# Interface substitutions in a nanobody designed against ApaG

The starting design is a 118-residue nanobody (VHH) modelled against the strands and adjoining loops of ApaG, a Co2+/Mg2+ efflux protein from a Marinimicrobia bacterium. All structures and outcomes described here are computed predictions, and none comes from an experiment.

Target sequence: MKNNVIITVKSKYLADKSLPQKSYFLFSYKVNILNKRADSVRLISRYWNIIDGDGNNEDIYGPGVVGQQPWIKKNERFEYTSYCPLKTPIGKMGGAFQMTKDEIEFFDVPILHFELAANQELN

Starting binder sequence: EVQLVESGGGLVQPGGSLRLSCTASGMISDLYQMGWYRQAPGNQRELAATILIDGDTEYADSVKGRFTISRDKNTVYLQMNSLKPEDTAVYYCHLMILIRYGGDNNYWGQGTQVTVSS

Folding the sequences together gives this model.
């Protein structure tokens, strides 16, 4: 991790909001961003790549996260929750956040693909 | 049209309690979170408490153990116990309608004054 911004994501299958008989599987995901850099960084935009169980891809770009472009200070955390619908009971998400330390130069912080599974406690 | 109706503010002595309520209407999605932010004079608006889409609750450290957020359908309540002068602020109901993959629409109540003083 060359940029020392640590992103972790925890997902949860929302059975009560899903309709498996209509191929609608809903997941919440909670993103935690920890800034281990010596300076503050600002989250500018998000990119998500969504891959369902059939291999279908979707690419999503948007400004900020949940209406915010936070500055995150050294050793500070920023956390938010959102959701991802899938047409299959399993899939994965990954992407990147575009960040800046000075609003002049921008860099991407990658988010390694993580699994979404309707029965996440089965192993 | 989304509307938020807040109630429950007022003046209370230190150590007292108040209960805020906020009823939301006009949503076309059930994928939303609701909560309360507060703003003291001269400060930025800050989170007090929120209920997430999965039912989990989050609290600012300054109110943990004293404030309890709860939800009954489209109404959220903030039970505020053991109130301190530092809790004096305008409390705003916040509704965030989530759009998949980190999108949002945000709505704010008009604010209700909470004053904690002798």
């Amino acid at each position: 991790m060359k940029n020392n911004v640590i992103i972790t994501v925890k997902s949860k299958y929302l059975a009560d909001k899903s309709l498996p008989q209509k191929s609608y599987f809903l997941f919440s995901y909670k993103v935690n961003i920890l800034n281990k850099r010596a300076d503050s960084v600002r989250l500018i935009s998000r990119y998500w790549n969504i891959i369902d169980g059939d291999g279908n891809n979707e690419d999503i770009y948007g400004p900020g996260v949940v209406g915010q472009q936070p500055w995150i200070k050294k050793n500070e955390r920023f956390e938010y929750t959102s959701y991802c619908p899938l047409k299959t009971p399993i899939g994965k998400m990954g992407g990147a956040f575009q960040m800046t330390k000075d609003e002049i130069e921008f860099f991407d912080v990658p988010i390694l693909h993580f699994e979404l599974a309707a029965n996440q406690e089965l192993n | 049209e989304v509307q938020l109706v807040e109630s429950g503010g007022g003046l209370v002595q230190p150590g007292g309690s108040l209960r805020l309520s906020c009823t939301a209407s006009g949503m076309i999605s059930d994928l939303y979170q609701m909560g309360w932010y507060r703003q003291a004079p001269g400060n930025q608006r800050e989170l007090a408490a929120t209920i997430l889409i999965d039912g989990d609750t989050e609290y600012a450290d300054s109110v943990k153990g004293r404030f309890t957020i709860s939800r009954d359908k489209n109404t959220v309540y903030l039970q505020m116990n053991s109130l301190k002068p530092e809790d004096t602020a305008v409390y705003y109901c916040h509704l965030m309608i989530l759009i998949r993959y980190g999108g949002d629409n945000n709505y704010w109540g008009q604010g209700t004054q909470v004053t904690v003083s002798s």

Residues are numbered sequentially along each chain, without an antibody scheme. Binder residues L31 (CDR1), I53 (CDR2), L98 and R100 (both CDR3) gather around target Y83. Further along CDR3, Y101 lies against target I50, E58, I60, C84 and P85, while M96, G102 and D104 meet the target loop at V66. In CDR2, D54 forms a salt bridge with target K12.

Each candidate is built on and compared with the reference, meaning the best design so far.

## 1. L98M + R100W + G102R + D104R

This candidate ranks far lower than the starting design and yields no reliable pose. In the reference, binder L98 and R100 rest on target Y83, R100 pairs with target E58, and G102 and D104 hydrogen-bond to the target backbone at V66 and G67. Removing the ion pair and crowding CDR3 with large side chains could both hurt, but the individual effects cannot be separated.

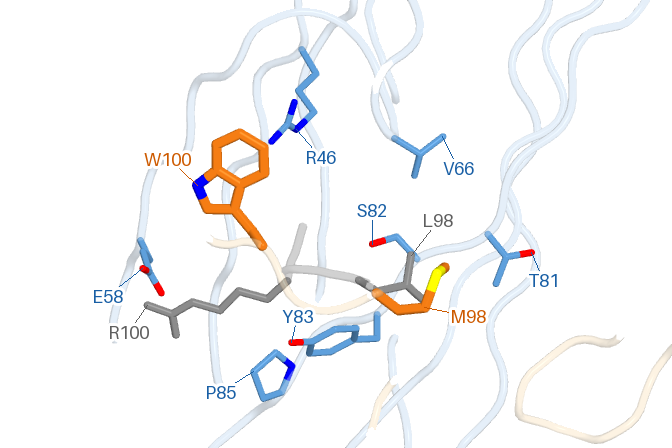
R100W and L98M, overlaid on the reference pose near target E58, Y83 and P85, with old side chains gray, new ones orange and target residues blue. Throughout, dashed lines are the polar contacts of just the one model drawn; the text follows the consensus of the predictions, so the two can differ.

## 2. D56K + E58M

Predicted affinity is much lower, and the binder cannot be placed with confidence. In the reference CDR2, D56 grazes target K12 and K30, and binder E58 sits near the like-charged target E79. Methionine would remove that repulsion, but lysine at 56 would bring a positive charge toward two target lysines, which may outweigh any relief.

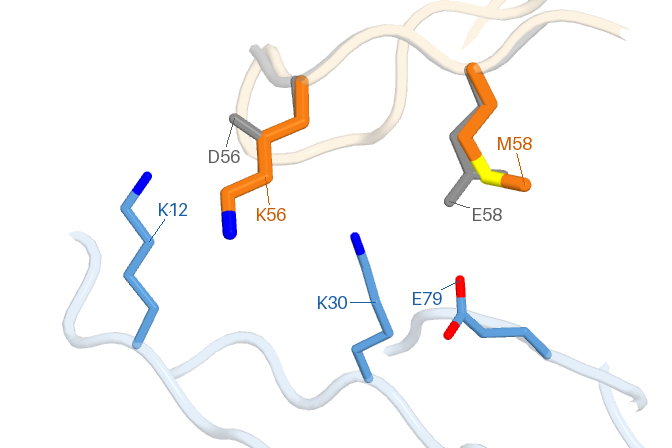
E58M and D56K, superposed on the reference pose beside target K12, K30 and E79.

## 3. L52Y + D56G

The pair is computed to be unfavorable. Binder L52 has marginal contact with target K30 and T81, and D56 with K12 and K30, whereas neither replacement keeps a steady contact. Binder E58 no longer lies near target E79, but the salt bridge from D54 to target K12 also disappears, suggesting that CDR2 is disturbed beyond the substituted sites.

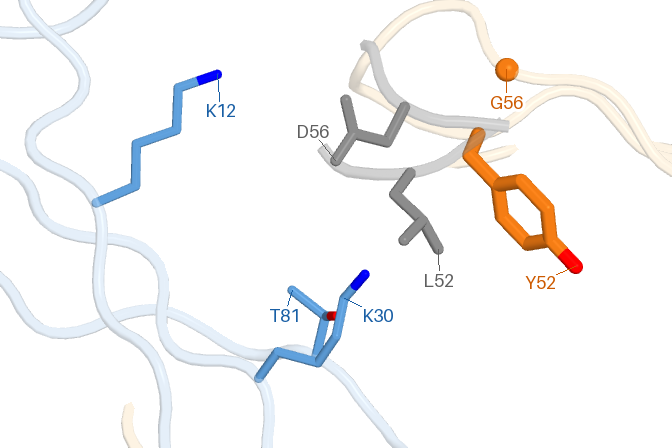
L52Y and D56G with target K12, K30 and T81.

## 4. I53T + N106F

The candidate ranks far lower, with no dependable binding geometry. Binder I53 originally leans on target Y83, and N106 in CDR3 only brushes target V66 and G67. The smaller, more polar threonine may cover the tyrosine poorly, or phenylalanine may be too bulky beside the loop.

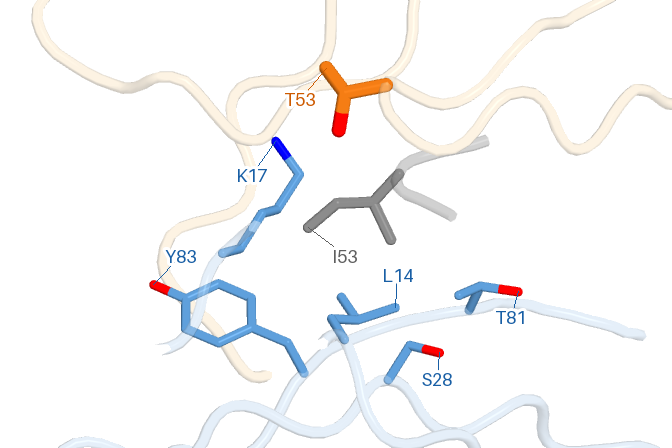
I53T, placed on the reference pose among target L14, K17, S28, T81 and Y83.

## 5. I53N + D104K

These substitutions are computed to be strongly unfavorable, and the pose is uncertain. Asparagine replaces the hydrophobic group that binder position 53 offers to target Y83. Lysine reverses the charge at binder position 104 and cannot accept a side-chain hydrogen bond from the target G67 backbone as aspartate can. Either change could account for the drop.

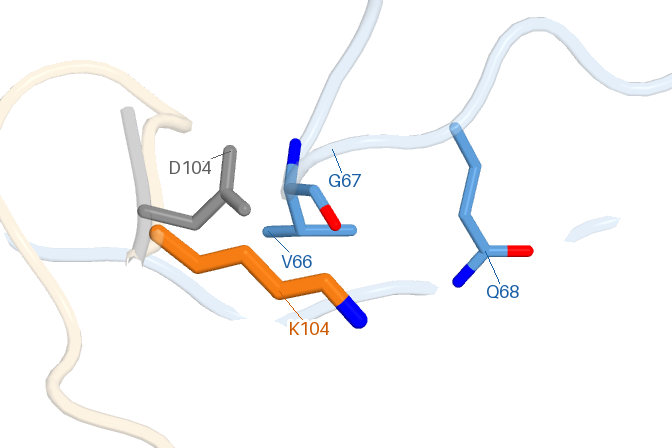
D104K beside target V66, G67 and Q68.

## 6. D56S + D104E

This candidate ranks higher and becomes the reference. Binder S56 gives up the aspartate's faint contacts with target K12 and K30. The longer E104 retains both the packing against target V66 and the hydrogen bond to G67, and now also packs against G67.

Elsewhere, binder D30 gains a backbone hydrogen bond to target K17, and I53 reaches target S28. A closer overall fit may explain the gain, although this comparison credits neither substitution alone.

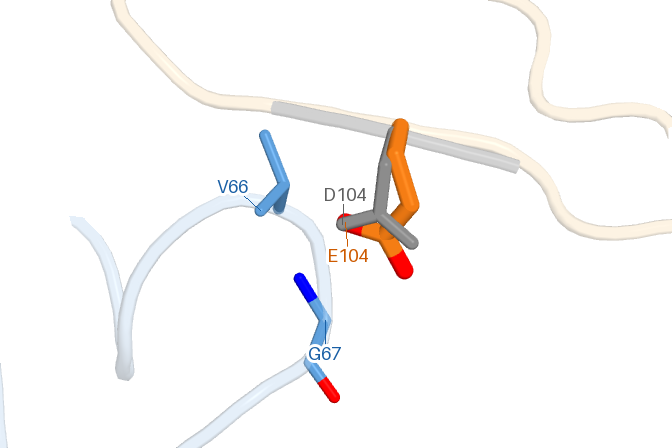
D104E against target V66 and G67.

## 7. D30K + L31I + L52N + D54S

Predicted affinity is far lower, and no trustworthy pose emerges. In the reference, binder D30 and D54 form salt bridges with target K17 and K12, L31 lies against target K17, L26 and Y83, and L52 skims target K30 and T81. Removing both acids and facing K17 with another lysine is a plausible cause, though the leucine replacements may contribute.

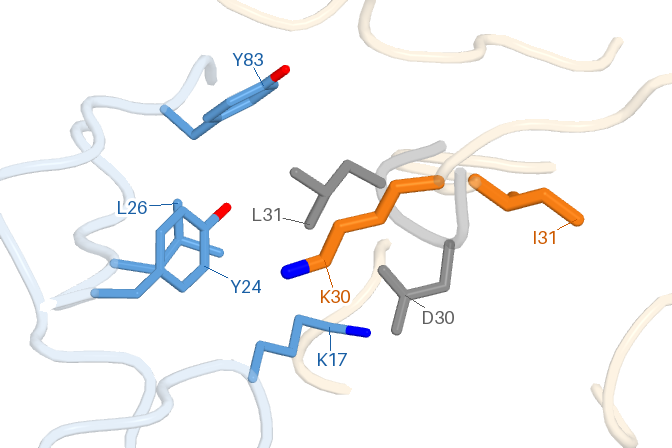
L31I and D30K, overlaid on the reference pose with target K17, Y24, L26 and Y83.

## 8. E104A

The substitution is computed to be favorable and is carried forward. Binder A104 still touches target V66 but loses the glutamate's packing and hydrogen bond at G67. Binder N106 gains a hydrogen bond to the V66 backbone, while L98 loses its backbone hydrogen bond to target Y83 and R100 its salt bridge to target E58.

These contacts do not clearly explain the gain. One possibility is that alanine avoids the cost of partly burying a carboxylate beside a valine.

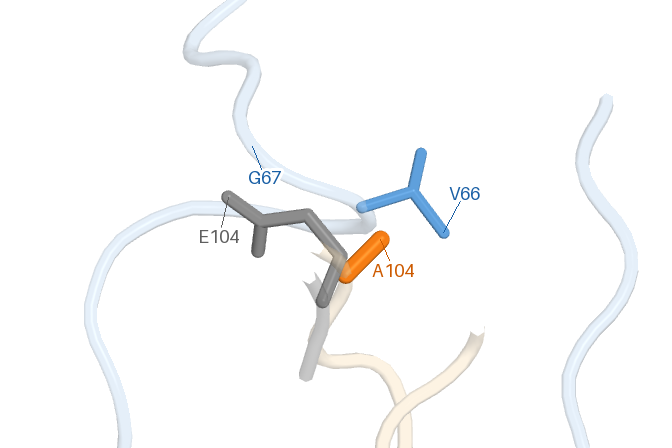
E104A next to target V66 and G67.

## 9. Y101K

The candidate ranks lower. Binder Y101 packs among target I50, I60, C84 and P85, hydrogen-bonds to target E58, and uses its backbone to bond with R46 and Y83. With lysine the pose shifts, and the new residue only grazes target E58 and P85.

Binder Q33 picks up target Y83, but L31 trades target L26 and Y83 for Y24, and I53 leaves target L14. In this loop context, lysine appears to forfeit the ring's packing without gaining an ion pair.

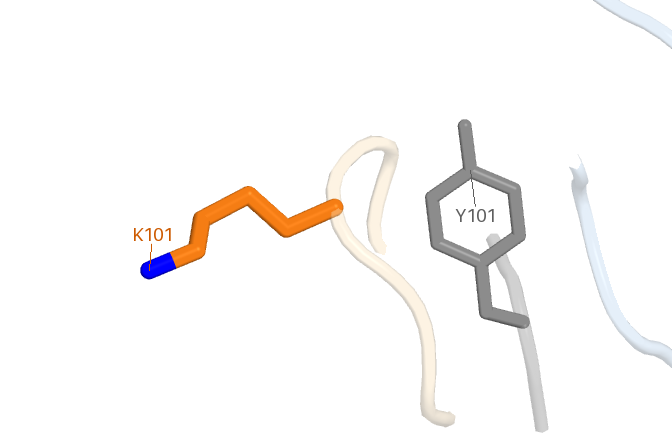
Y101K, with the previous binder superposed on the new pose and no target residue near enough to draw.

## 10. G102A

Predicted affinity is lower with alanine. Binder position 102 keeps its backbone hydrogen bonds to target V66 and S82, while the bond to target Y29 passes to binder Y101. Binder L98 and I99 gain contacts with target T81 and S82, but in CDR2, I53 leaves target S28 and E58 loses a salt bridge to target K30. The added methyl may force a CDR3 adjustment that is paid for elsewhere.

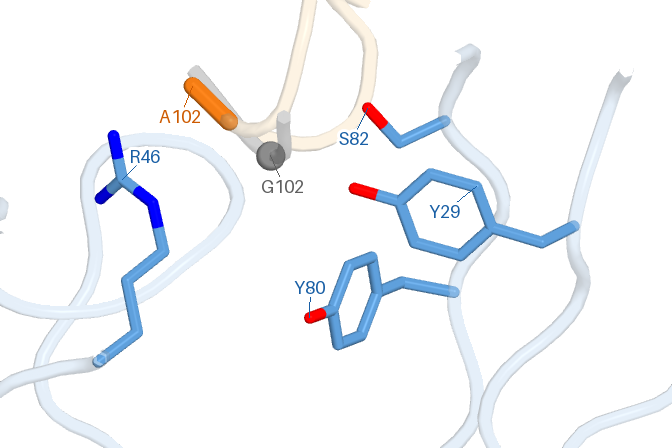
G102A among target Y29, R46, Y80 and S82.

## 11. G102A + G103Q

The double substitution is computed to be strongly unfavorable. Binder A102 preserves the glycine's backbone hydrogen bonds and adds packing against target R46, V65 and Y80. Binder Q103 merely brushes target R46, where glycine also lightly touches V66 and S82.

The contacts offer little explanation. Because the drop exceeds that of G102A alone, the glutamine seems to add a cost, perhaps by straining this loop conformation.

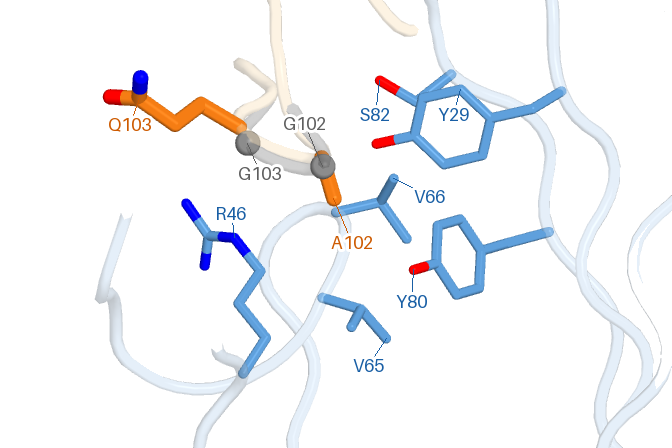
G102A and G103Q with target Y29, R46, V65, V66, Y80 and S82.

## 12. S56D

The ranking is essentially unchanged, and the reference keeps S56. Serine has no stable target contact, whereas the restored aspartate forms a salt bridge with target K12. That ion pair may add little because it competes with water and binder D54 already serves the same lysine.

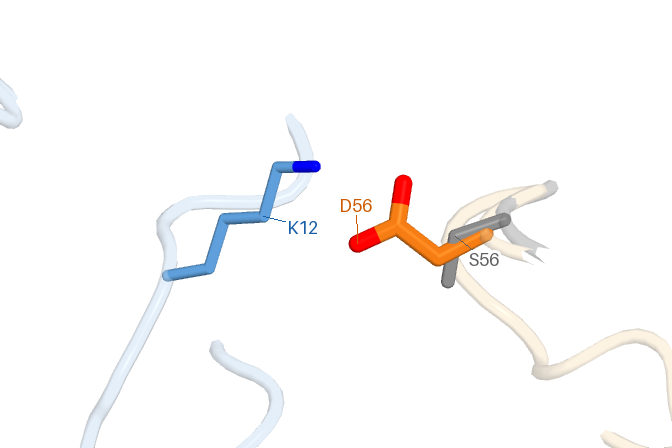
S56D beside target K12.

## 13. R100G + Y101K + G102A + G103Q

This candidate ranks higher, and all four substitutions enter the reference. The pose shifts and the CDR3 residues take new roles. Binder G100 retains only a trace of the arginine's contact with target Y83 and P85. K101 lies along target I50, C84 and P85 and forms a salt bridge with target E58, using both its aliphatic stem and its charged tip.

Binder A102 exchanges the glycine's hydrogen bonds for those Y101 previously made to target R46 and Y83, and nestles against target Y29 and W48. Q103 now covers target I60. Beyond CDR3, binder Q33 engages target Y83 and framework Y37 meets target Q68, while L31 leaves target L26 and Y83, and I53 leaves L14.

Y101K, G102A and G102A + G103Q each rank lower when tried apart, so the benefit appears to depend on context. Glycine at 100 may free the loop to reseat, but no candidate isolates it.

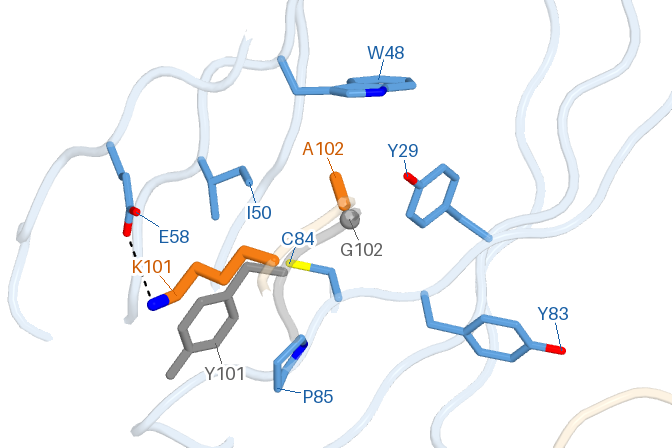
Y101K and G102A, with the previous binder overlaid on the new pose, among target Y29, W48, I50, E58, Y83, C84 and P85.

## 14. I28D + Y32F + S56D + N105D

Predicted affinity is about the same, so the reference stands. Binder positions 28, 32 and 105 have no persistent target contact before or after, which probably explains their tolerance. D56 again pairs with target K12, without a net benefit to the candidate. In the binder framework, W108 gains contact with target G67 as Q44 loses target P70.

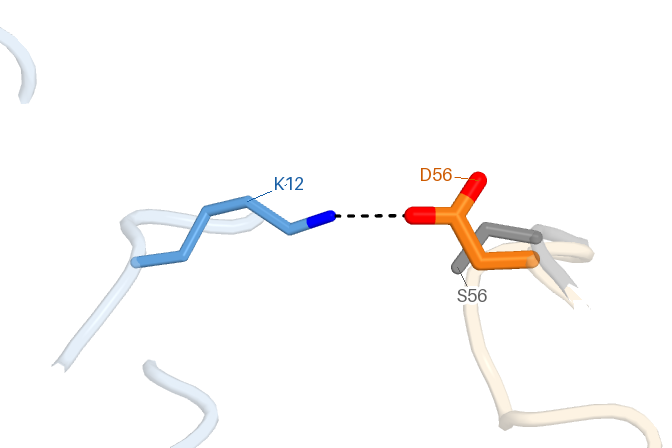
S56D shown with target K12.

## 15. L31G + D54V

The candidate ranks far lower. Glycine removes the packing of binder L31 against target K17. Valine at binder position 54 keeps the contact with target L14 but cannot reproduce the salt bridge to K12. Both losses fall on the same lysine-bearing stretch of the target, and either may be responsible.

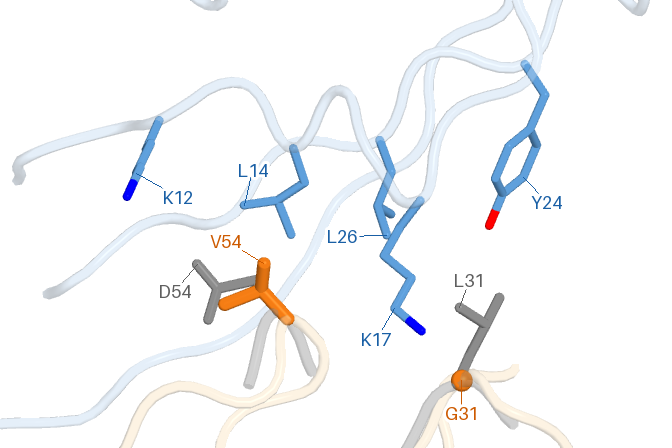
D54V and L31G near target K12, L14, K17, Y24 and L26.

## 16. L31I + Q33E + L52V + E58I

This set is computed to be strongly unfavorable and leaves the pose unresolved. In the reference, binder L31 contacts target K17, Q33 packs and hydrogen-bonds with target Y83, and L52 rests on target T81. Binder E58 forms a salt bridge with target K30 and a hydrogen bond with T81. Isoleucine can make neither bond, and a new charge beside Y83 may be costly, although the leucine replacements cannot be ruled out.

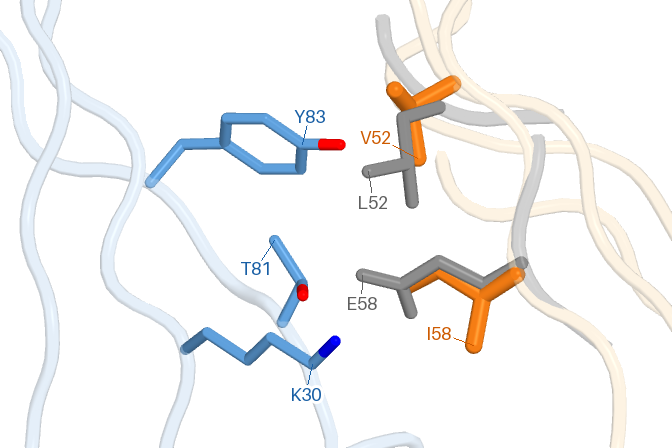
E58I and L52V, superposed on the reference pose with target K30, T81 and Y83.

## 17. I53L

The substitution is computed to be roughly neutral and is not retained. Like isoleucine, binder L53 packs against target K17 and Y83 and makes a backbone hydrogen bond to Y83. It also reaches target L26, but binder L31 loses target K17 and binder E58 loses its bond to target T81. These changes may simply cancel.

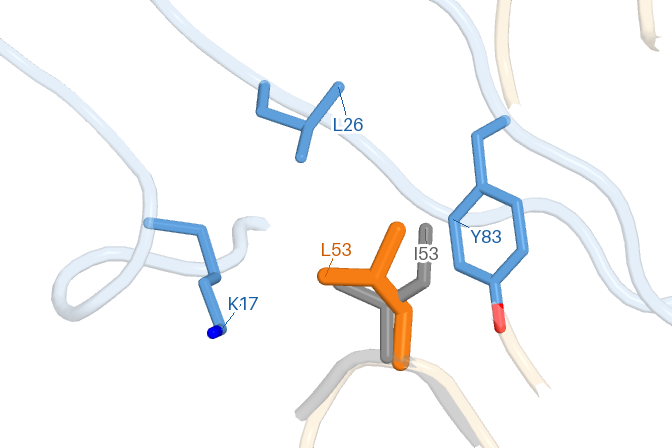
I53L against target K17, L26 and Y83.

## Final design and target preferences

The best design is candidate 13, which carries D56S + R100G + Y101K + G102A + G103Q + D104A relative to the start. It ranks far higher than the starting design, and its interface is predicted with confidence.

Final binder sequence: EVQLVESGGGLVQPGGSLRLSCTASGMISDLYQMGWYRQAPGNQRELAATILIDGSTEYADSVKGRFTISRDKNTVYLQMNSLKPEDTAVYYCHLMILIGKAQANNYWGQGTQVTVSS

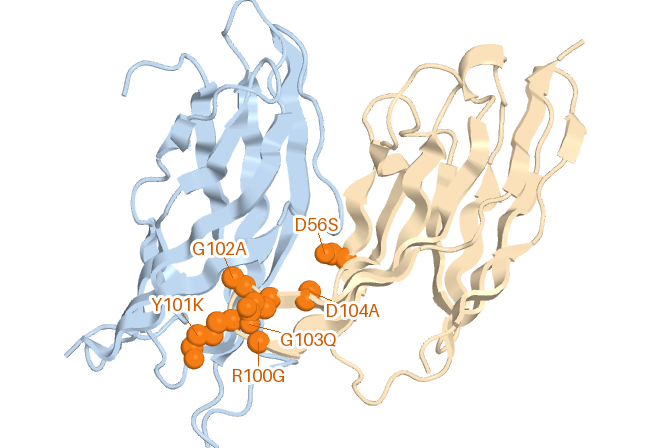
The whole final complex, with the target pale blue, the binder pale orange and side chains that differ from the start as orange spheres.

The predictions favor a binder that surrounds target Y83 with hydrophobic side chains at 53, 96 and 98 and a hydrogen-bonding glutamine at 33. Isoleucine and leucine serve about equally at 53. Acidic binder residues at 30, 54 and 58 match target K17, K12 and K30, respectively, with L31 and L52 packing alongside. A further acid at 56 brings no evident gain.

In CDR3, the favored arrangement is G100, K101, A102 and Q103 taken as a unit. It places a lysine across a hydrophobic patch to reach target E58, and a small side chain against target Y29 and W48. Alanine is preferred to glutamate at binder position 104. Binder N106 and framework residues Y37, Q44, R45 and W108 extend the modelled interface along the target loop from V66 to W71.

The predictions disfavor introducing only parts of that CDR3 unit, at least in the forms tried. Candidates that remove the acids at binder positions 30, 54 or 58, make 53 polar, or put a positive charge at 30, 56 or 104 also rank far lower. Each of those changes appears only alongside others, so they mark combinations to avoid, with the individual costs uncertain.